The binder covers a patch of β-strands and adjoining loops on Nuclear protein SET from Alphaproteobacteria, a surface that mixes an exposed strand edge with hydrophobic and charged side chains. All structures here, and every gain, loss or lack of change, are calculated rather than measured.

Target sequence: MTSAPDWATARQHQDDDAIEVVRLDDSRGLGVRARRSFAAGAVIHRFAGIVSEEICQHSLQIDASRHISGTRYIGYLSHGCDPNSRLDMAGFTLVALRAIAPDDVLTVDYADTEDRLHRQFACRCGAASCRGWVHGRDEAPSDEGLAWLAEHDAR

Starting binder, a 74-residue miniprotein: DDNDIIIEISKESYKKYKDSYLVEATATFKGKTYKITFYIDKNNNIVPIASSDKEFFEVFKKKVKSGKVKLIYR

Folding the sequences together gives this model.
């Protein structure tokens, strides 16, 4: 039997304000901005929330059957096809993929975690590798998405 | 019933994650049980992460702050 760490003296965690929700502009709505720098591979934020089987706006998929909501920050993360960050659902962390400067907008690729999105959308990330239309990793583009892609000559 | 939250932890309840332990266990509070997820970090602090019950999760955070969470390894 493996002995556990000494659990009897566990103390309260103190959070810091490493990130903030901000309005990016009228067309993009809300996003998340770093308040300080982070090295590539650093944990930017440990998120917390309510777990259920429901997909809703701002929820994030943990595994095949569970989603987390009410996370304060990460439900507002912007999508990027060439993201600067990644969600690690094994540990409930937001991790930098490359160096992050103060005031950088944090982005993740929604298809890295989401089998299906609550709502698919046209991407505005601006990356050279932009996929154009954003959908979950286990779903096809919607009829709207297929029409959008046909109109915009998907790369 | 007790004003403390009681959490029983077995070797199946936790795993190492980086410099911390991620714990998924059942908590007992005032005769009811709740699923709870939290870290024990490198400084031996409890870091609340998730629950399926929103009201309990708020209670859990407050009880962690006031030192009213008992962890029992079995």
């Amino acid at each position: 039997m493996t002995s556990a760490p000494d659990w009897a003296t566990a103390r309260q965690h103190q959070d810091d304000d490493a990130i903030e929700v901000v309005r990016l502009d009228d067309s993009r709505g809300l996003g998340v901005r770093a308040r300080r720098s982070f090295a590539a591979g650093a944990v930017i934020h440990r998120f917390a929330g309510i777990v259920s089987e429901e997909i809703c706006q701002h929820s994030l998929q943990i595994d095949a059957s569970r989603h987390i909501s009410g996370t304060r920050y990460i439900g507002y993360l912007s999508h990027g096809c060439d993201p600067n960050s990644r969600l690690d659902m094994a540990g409930f962390t937001l991790v930098a993929l490359r160096a992050i400067a103060p005031d950088d907008v944090l982005t993740v690729d929604y298809a890295d975690t989401e089998d299906r999105l609550h709502r698919q959308f046209a991407c505005r990330c601006g990356a050279a590798s932009c996929r154009g239309w954003v959908h979950g990793r286990d779903e096809a583009p919607s009829d709207e998405g297929l029409a959008w892609l046909a109109e915009h000559d998907a790369r | 019933d007790d004003n403390d939250i009681i959490i029983e932890i077995s070797k199946e309840s936790y795993k190492k994650y980086k410099d911390s332990y991620l714990v998924e266990a059942t908590a007992t509070f005032k005769g009811k049980t709740y699923k709870i997820t939290f870290y024990i970090d490198k400084n031996n602090n409890i870091v609340p992460i998730a629950s399926s019950d929103k009201e309990f999760f708020e209670v859990f955070k407050k009880k962690v702050k006031s030192g009213k969470v008992k962890l029992i390894y079995r």

At the outset, the binder's fifth strand pairs with the backbone of target Gly49 and Val51. Neighboring strands reach target Arg46, Arg66 and the stretch from Asp88 to Thr93, while the helix rests against target Ala48 and Ile50. The target's N-terminal segment also lies along the binder. This design serves as the first lead.

The first candidate carries Val47Asp, at a fifth-strand position where valine packs against target His13. The mutation is predicted to be advantageous, and the candidate becomes the current lead. Aspartate hydrogen-bonds to that histidine and forms a salt bridge with target Arg46. The pose shifts, costing binder Asp19 its own bridge to Arg46 and removing some packing on target Trp7. Position 47 seems to be the better place from which to meet the arginine.

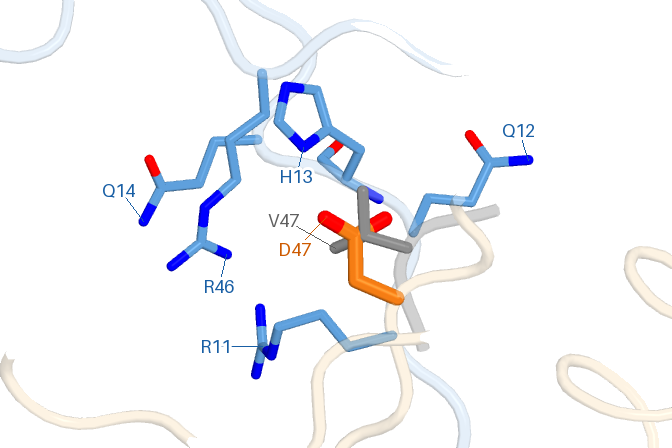
Val47Asp, with the old side chain gray, the new one orange, and target residues including His13 and Arg46 blue. These views use one predicted model apiece and draw its polar contacts as dashes; a bond that most other predictions lack is treated as absent in the text.

Ile49Phe/Ala50Ser/Val69Pro alters the fifth and sixth strands. Binder Ile49 pairs with target Gly49 and touches Phe92, Ala50 grazes the target's strand edge, and Val69 makes a backbone hydrogen bond to target Ala8. Computed binding goes down sharply, and no reliable pose emerges. Phenylalanine may crowd the interface, and proline, lacking an amide hydrogen, may disrupt its strand.

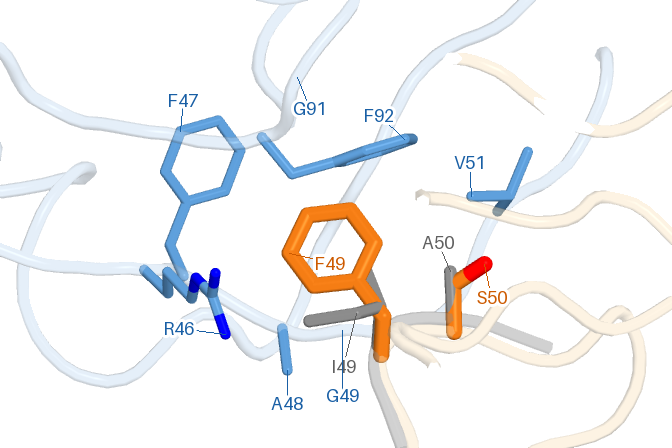
Ile49Phe and Ala50Ser, placed on the earlier pose, near target Gly49, Val51 and Phe92.

In Lys16Glu/Tyr17Glu/Asp47Asn, the lysine has no steady partner, but second-strand Tyr17 hydrogen-bonds to target Asp88 and Thr93, and Asp47 holds target His13 and Arg46. The candidate ranks far lower and cannot be placed with confidence. A carboxylate facing Asp88 and the loss of charge facing Arg46 are both plausible causes.

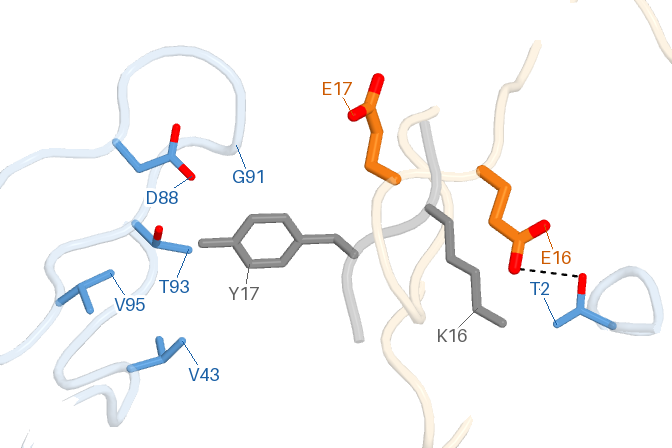
Tyr17Glu and Lys16Glu near target Val43, Asp88, Gly91 and Thr93.

Ser52Trp enlarges a loop residue just beyond the fifth strand, where serine only brushes target Ile50 and Val51. The calculation favors it, and it is carried forward. The indole lies across target Val51, Ser52, Glu53 and Arg66, probably burying surface that serine cannot reach. Binder Tyr39 also gains packing against target Gly91.

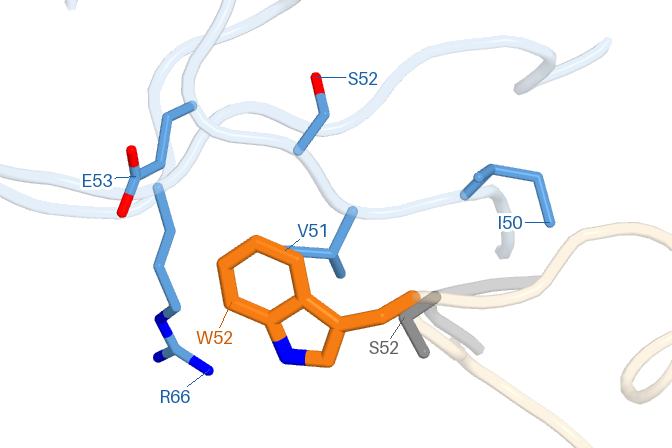
Ser52Trp beside target Ile50, Val51, Ser52, Glu53 and Arg66.

Next comes Tyr14Gln/Thr37Ile/Val64His. In the current lead, Tyr14 has no lasting contact, fourth-strand Thr37 skims target Phe92, and helical Val64 rests on target Ala10. The candidate ranks higher, and all three mutations are kept. Isoleucine now packs against Phe92, while neither the glutamine nor the histidine has a steady partner. The pose shifts and sheds contacts with target Trp7 and Thr9. Better hydrophobic cover for Phe92 is a reasonable explanation, although no mutation is tested alone.

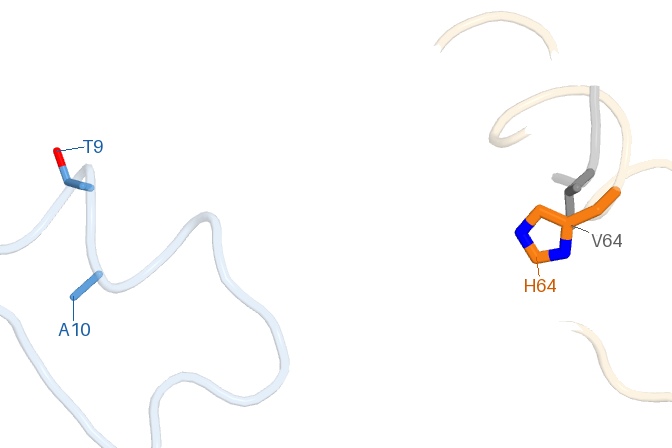
Val64His near target Thr9 and Ala10.

Ser10Thr/Ser13Thr/Ile36Val changes two loop serines and a fourth-strand isoleucine, none in regular contact with the target. The set is predicted to be tolerated, without gain, so the lead stands. The replacements are chemically similar and also stay clear of the interface.

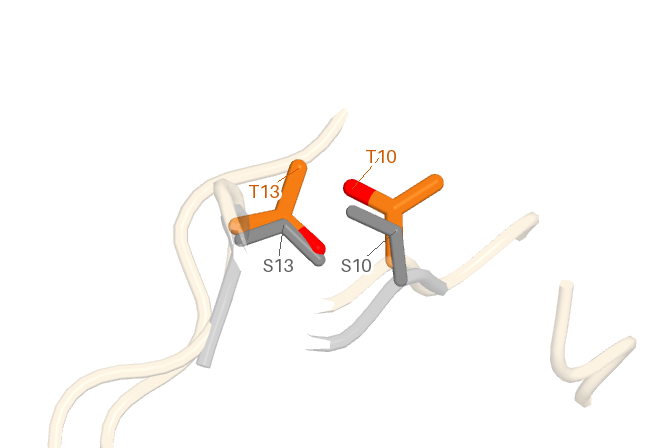
Ser10Thr and Ser13Thr, with the old binder overlaid on the new pose and no target residue nearby.

Tyr21Leu/Glu24Phe/Trp52Glu replaces an unengaged third-strand tyrosine, the glutamate on that strand that pairs with target Arg66, and the tryptophan on target Val51. Computed binding goes down. Binder Phe24 finds target Phe92 and Glu52 still touches Val51, but the salt bridge is gone. The new packing apparently does not make up for losing the charge pair, the large ring, or both.

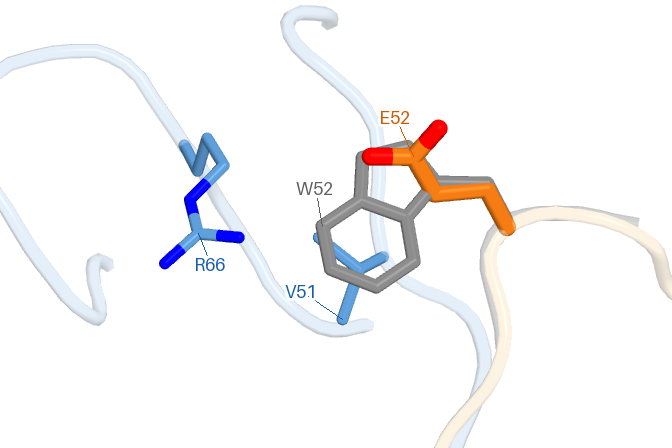
Trp52Glu beside target Val51 and Arg66.

Asp2Asn/Tyr17Glu/Ala50Asn involves a free loop residue, the tyrosine bonded to target Asp88 and Thr93, and the alanine lying loosely by target Gly49, Val51 and Ile68. It is strongly disfavored by the calculation. The binder adopts a different pose, with Glu17 scarcely reaching target Arg46 and Asn50 against target Arg72. This second setback with Tyr17Glu suggests that an acid suits the site poorly, though the larger residue at 50 may contribute.

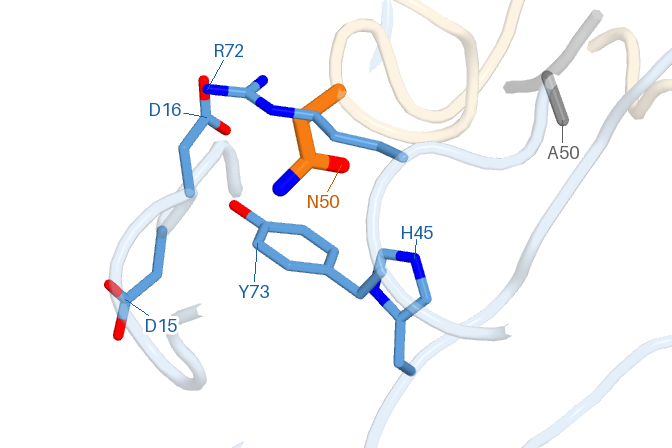
Ala50Asn, with the old binder overlaid on the new pose, near target His45, Arg72 and Tyr73.

Asp4Lys reverses a charge in the binder's N-terminal loop, which at this position has no persistent partner. Computed binding is essentially unchanged, and the mutation is not kept. Lysine finds no partner either, so charge here seems to matter little.

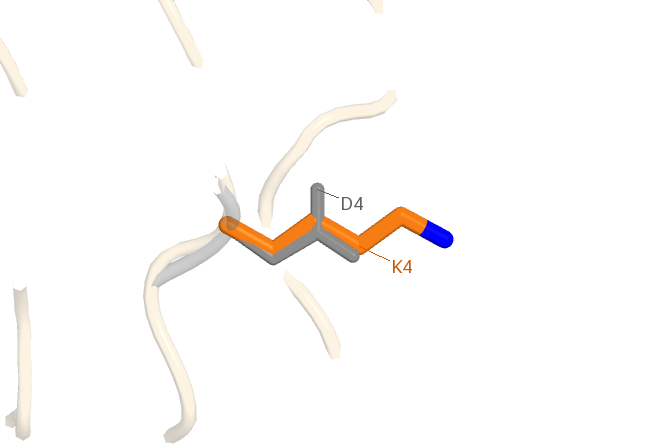
Asp4Lys, with the old binder overlaid on the new pose and no target residue in range.

Glu24Leu/Asp47Arg/Ser51Asn changes the acids paired with target Arg66 and Arg46, along with the fifth-strand serine whose backbone bonds to target Val51. The combination is predicted to be severely damaging, and the complex has no dependable structure. Neither salt bridge can survive these substitutions, and arginine at binder position 47 would probably repel Arg46.

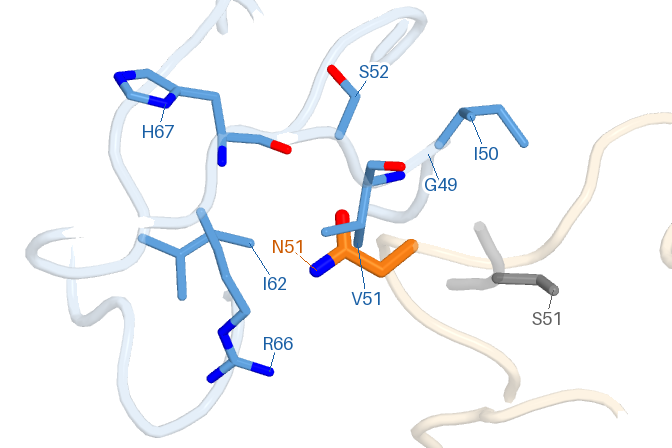
Ser51Asn, placed on the earlier pose, near target Gly49, Val51 and Arg66.

In Ser51Leu/Trp52Ile/Phe57Glu, the first two residues meet target Val51, and Phe57 reaches from the helix to target Ala48 and Ile50. The candidate ranks much lower. Leucine packs against target Val51, Ile68 and Phe92, but the strand pairing slips: binder Ile52 takes over the backbone bonds previously made by positions 49 and 51. Glu57 retains only target Ile50. The altered register and a charge on a hydrophobic patch are likely liabilities.

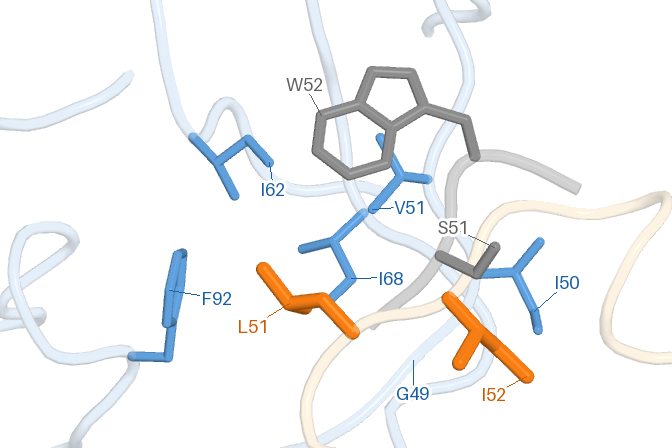
Ser51Leu and Trp52Ile, with the old binder overlaid on the new pose, near target Gly49, Val51, Ile68 and Phe92.

Tyr39Ile/Ile49Val/Ser51Asp changes both strand-pairing residues and fourth-strand Tyr39, which lies against target Arg46 and hydrogen-bonds to the backbone of target Gly91. It is predicted to impair binding greatly. Strand pairing persists in a shifted pose, but isoleucine cannot supply the tyrosine's hydrogen bond, and Val49 loses the contact Ile49 has with Arg46. These losses may combine with the cost of partly burying an aspartate.

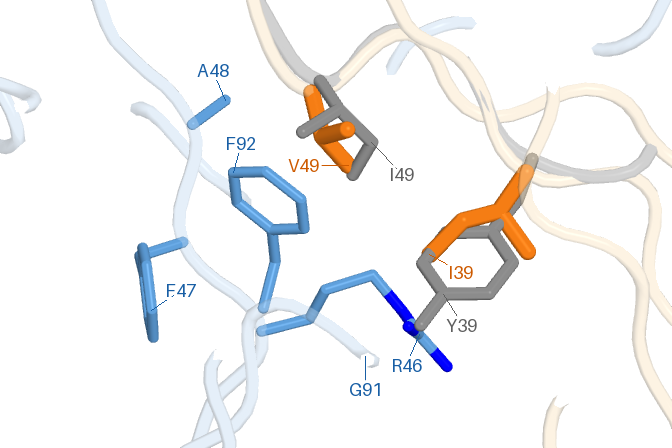
Ile49Val and Tyr39Ile, with the old binder overlaid on the new pose, near target Arg46, Gly91 and Phe92.

Ile36Val, now alone, shortens a fourth-strand side chain with no stable target contact. The candidate ranks level with the current lead, which is retained. Valine likewise leaves the target untouched.

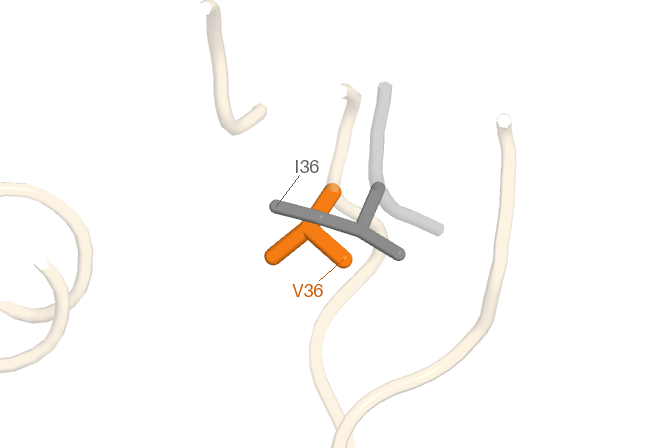
Ile36Val, with no target residue close enough to show.

Tyr17Arg/Glu24Arg/Trp52Ile replaces the binder's partners for target Asp88, Arg66 and Val51, respectively. Computed binding falls steeply, leaving no convincing pose. Arginine at 17 could in principle pair with Asp88, but any such benefit may be overwhelmed by the loss of two aromatic rings and a positive charge opposite Arg66.

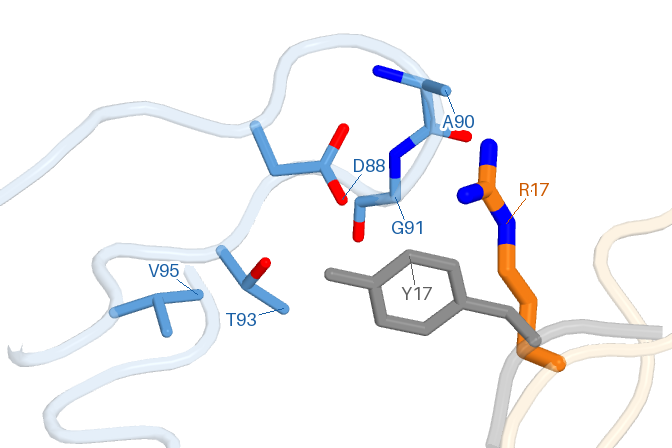
Tyr17Arg, placed on the earlier pose, near target Asp88, Gly91 and Thr93.

Ser13Thr on its own adds a methyl group to a loop residue outside the interface. It is predicted to be tolerated but brings no advantage and is not adopted. Threonine makes no steady contact either.

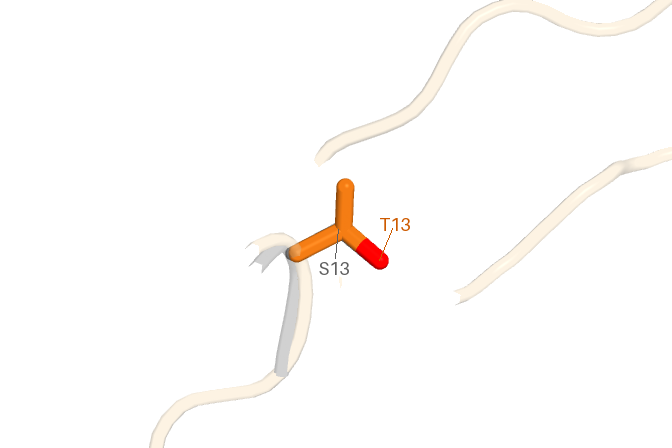
Ser13Thr, with the old binder overlaid on the new pose and no target residue nearby.

Tyr17Asn/Leu22Phe/Glu24Asp alters the tyrosine at target Asp88 and Thr93, a third-strand leucine on target Phe92, and the glutamate at target Arg66. The calculation heavily disfavors it. Binder Phe22 and Asp24 preserve their predecessors' contacts, whereas Asn17 holds nothing. Binder Tyr39 also lets go of target Gly91, and Asp47 loses its salt bridge. Asparagine is probably too short to stand in for a tyrosine that may help seat this whole region.

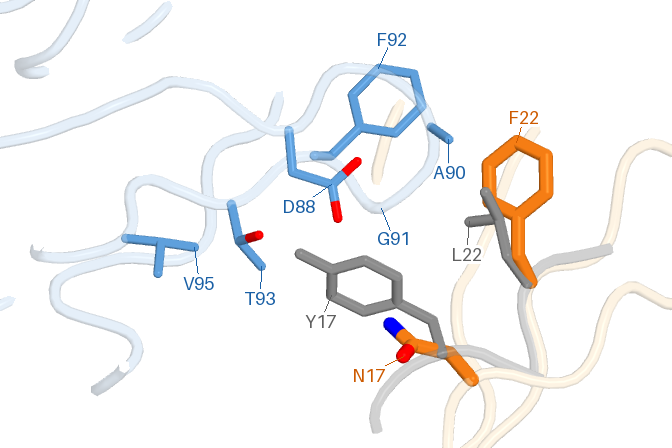
Tyr17Asn and Leu22Phe near target Asp88, Gly91, Phe92 and Thr93.

Glu24Tyr/Asp47Tyr/Ala50Glu exchanges the two acids facing target Arg66 and Arg46 and the alanine beside the target's strand edge. The candidate ranks far below the current lead, with no trustworthy placement. Tyrosines cannot replace the ion pairs, and glutamate may fit poorly so near target Val51 and Ile68.

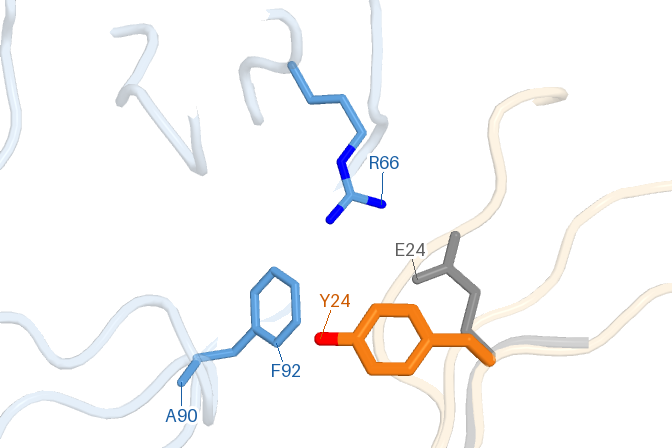
Glu24Tyr, placed on the earlier pose, near target Arg66, Ala90 and Phe92.

Tyr39Leu/Ser51Ala/Phe57Ile replaces the ring on target Arg46 and Gly91, the serine paired with target Val51, and the ring on target Ala48 and Ile50. It is predicted to be very damaging. Binder Ala51 maintains backbone pairing, but Leu39 hardly reaches Arg46 and Ile57 has no steady contact. Strand pairing appears insufficient without the aromatic side chains around it.

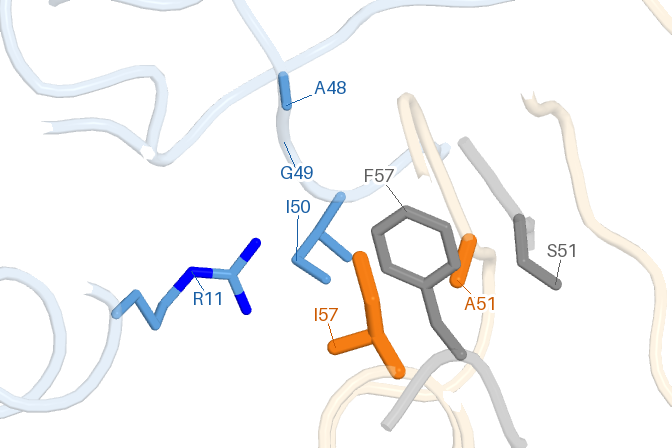
Ser51Ala and Phe57Ile near target Arg11, Ala48, Gly49 and Ile50.

The best design overall is therefore the fifth candidate, which carries Tyr14Gln/Thr37Ile/Val47Asp/Ser52Trp/Val64His. It ranks far higher than the starting binder, and its interface is predicted with confidence.

Final sequence: DDNDIIIEISKESQKKYKDSYLVEATATFKGKTYKIIFYIDKNNNIDPIASWDKEFFEVFKKKHKSGKVKLIYR

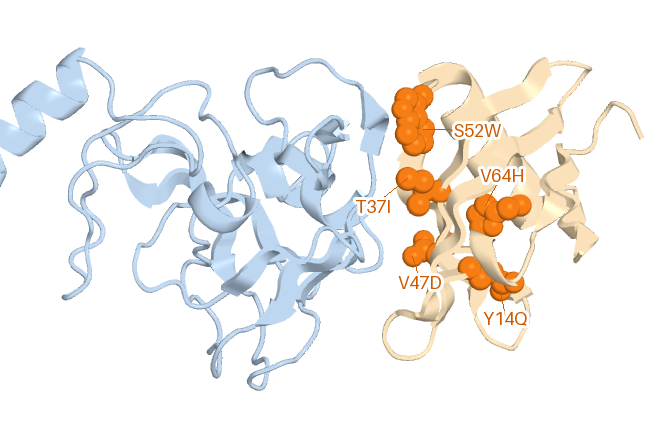
The final complex, with the target pale blue, the binder pale orange and side chains that differ from the start as orange spheres.

The predictions favor a binder that pairs with the backbone of target Gly49 and Val51 through positions 49 and 51, with isoleucine at the former and small residues at 50 and 51. Acids at binder positions 24 and 47 answer target Arg66 and Arg46. Tyrosines supply both packing and hydrogen bonds, Tyr17 at target Asp88 and Thr93 and Tyr39 at target Gly91. Binder Leu22, Ile37 and Ile49 gather around target Phe92, Trp52 covers target Val51, and Phe57 covers target Ala48 and Ile50. Only the predicted benefits of Asp47 and Trp52 rest on single mutations; the other preferences are inferred from combinations.

The calculation disfavors candidates that remove or reverse the two acids, replace the interfacial aromatics, or add bulk or charge at binder positions 49 to 51. Several contacts with the target's N-terminal segment appear dispensable, and conservative mutations away from the interface make little predicted difference.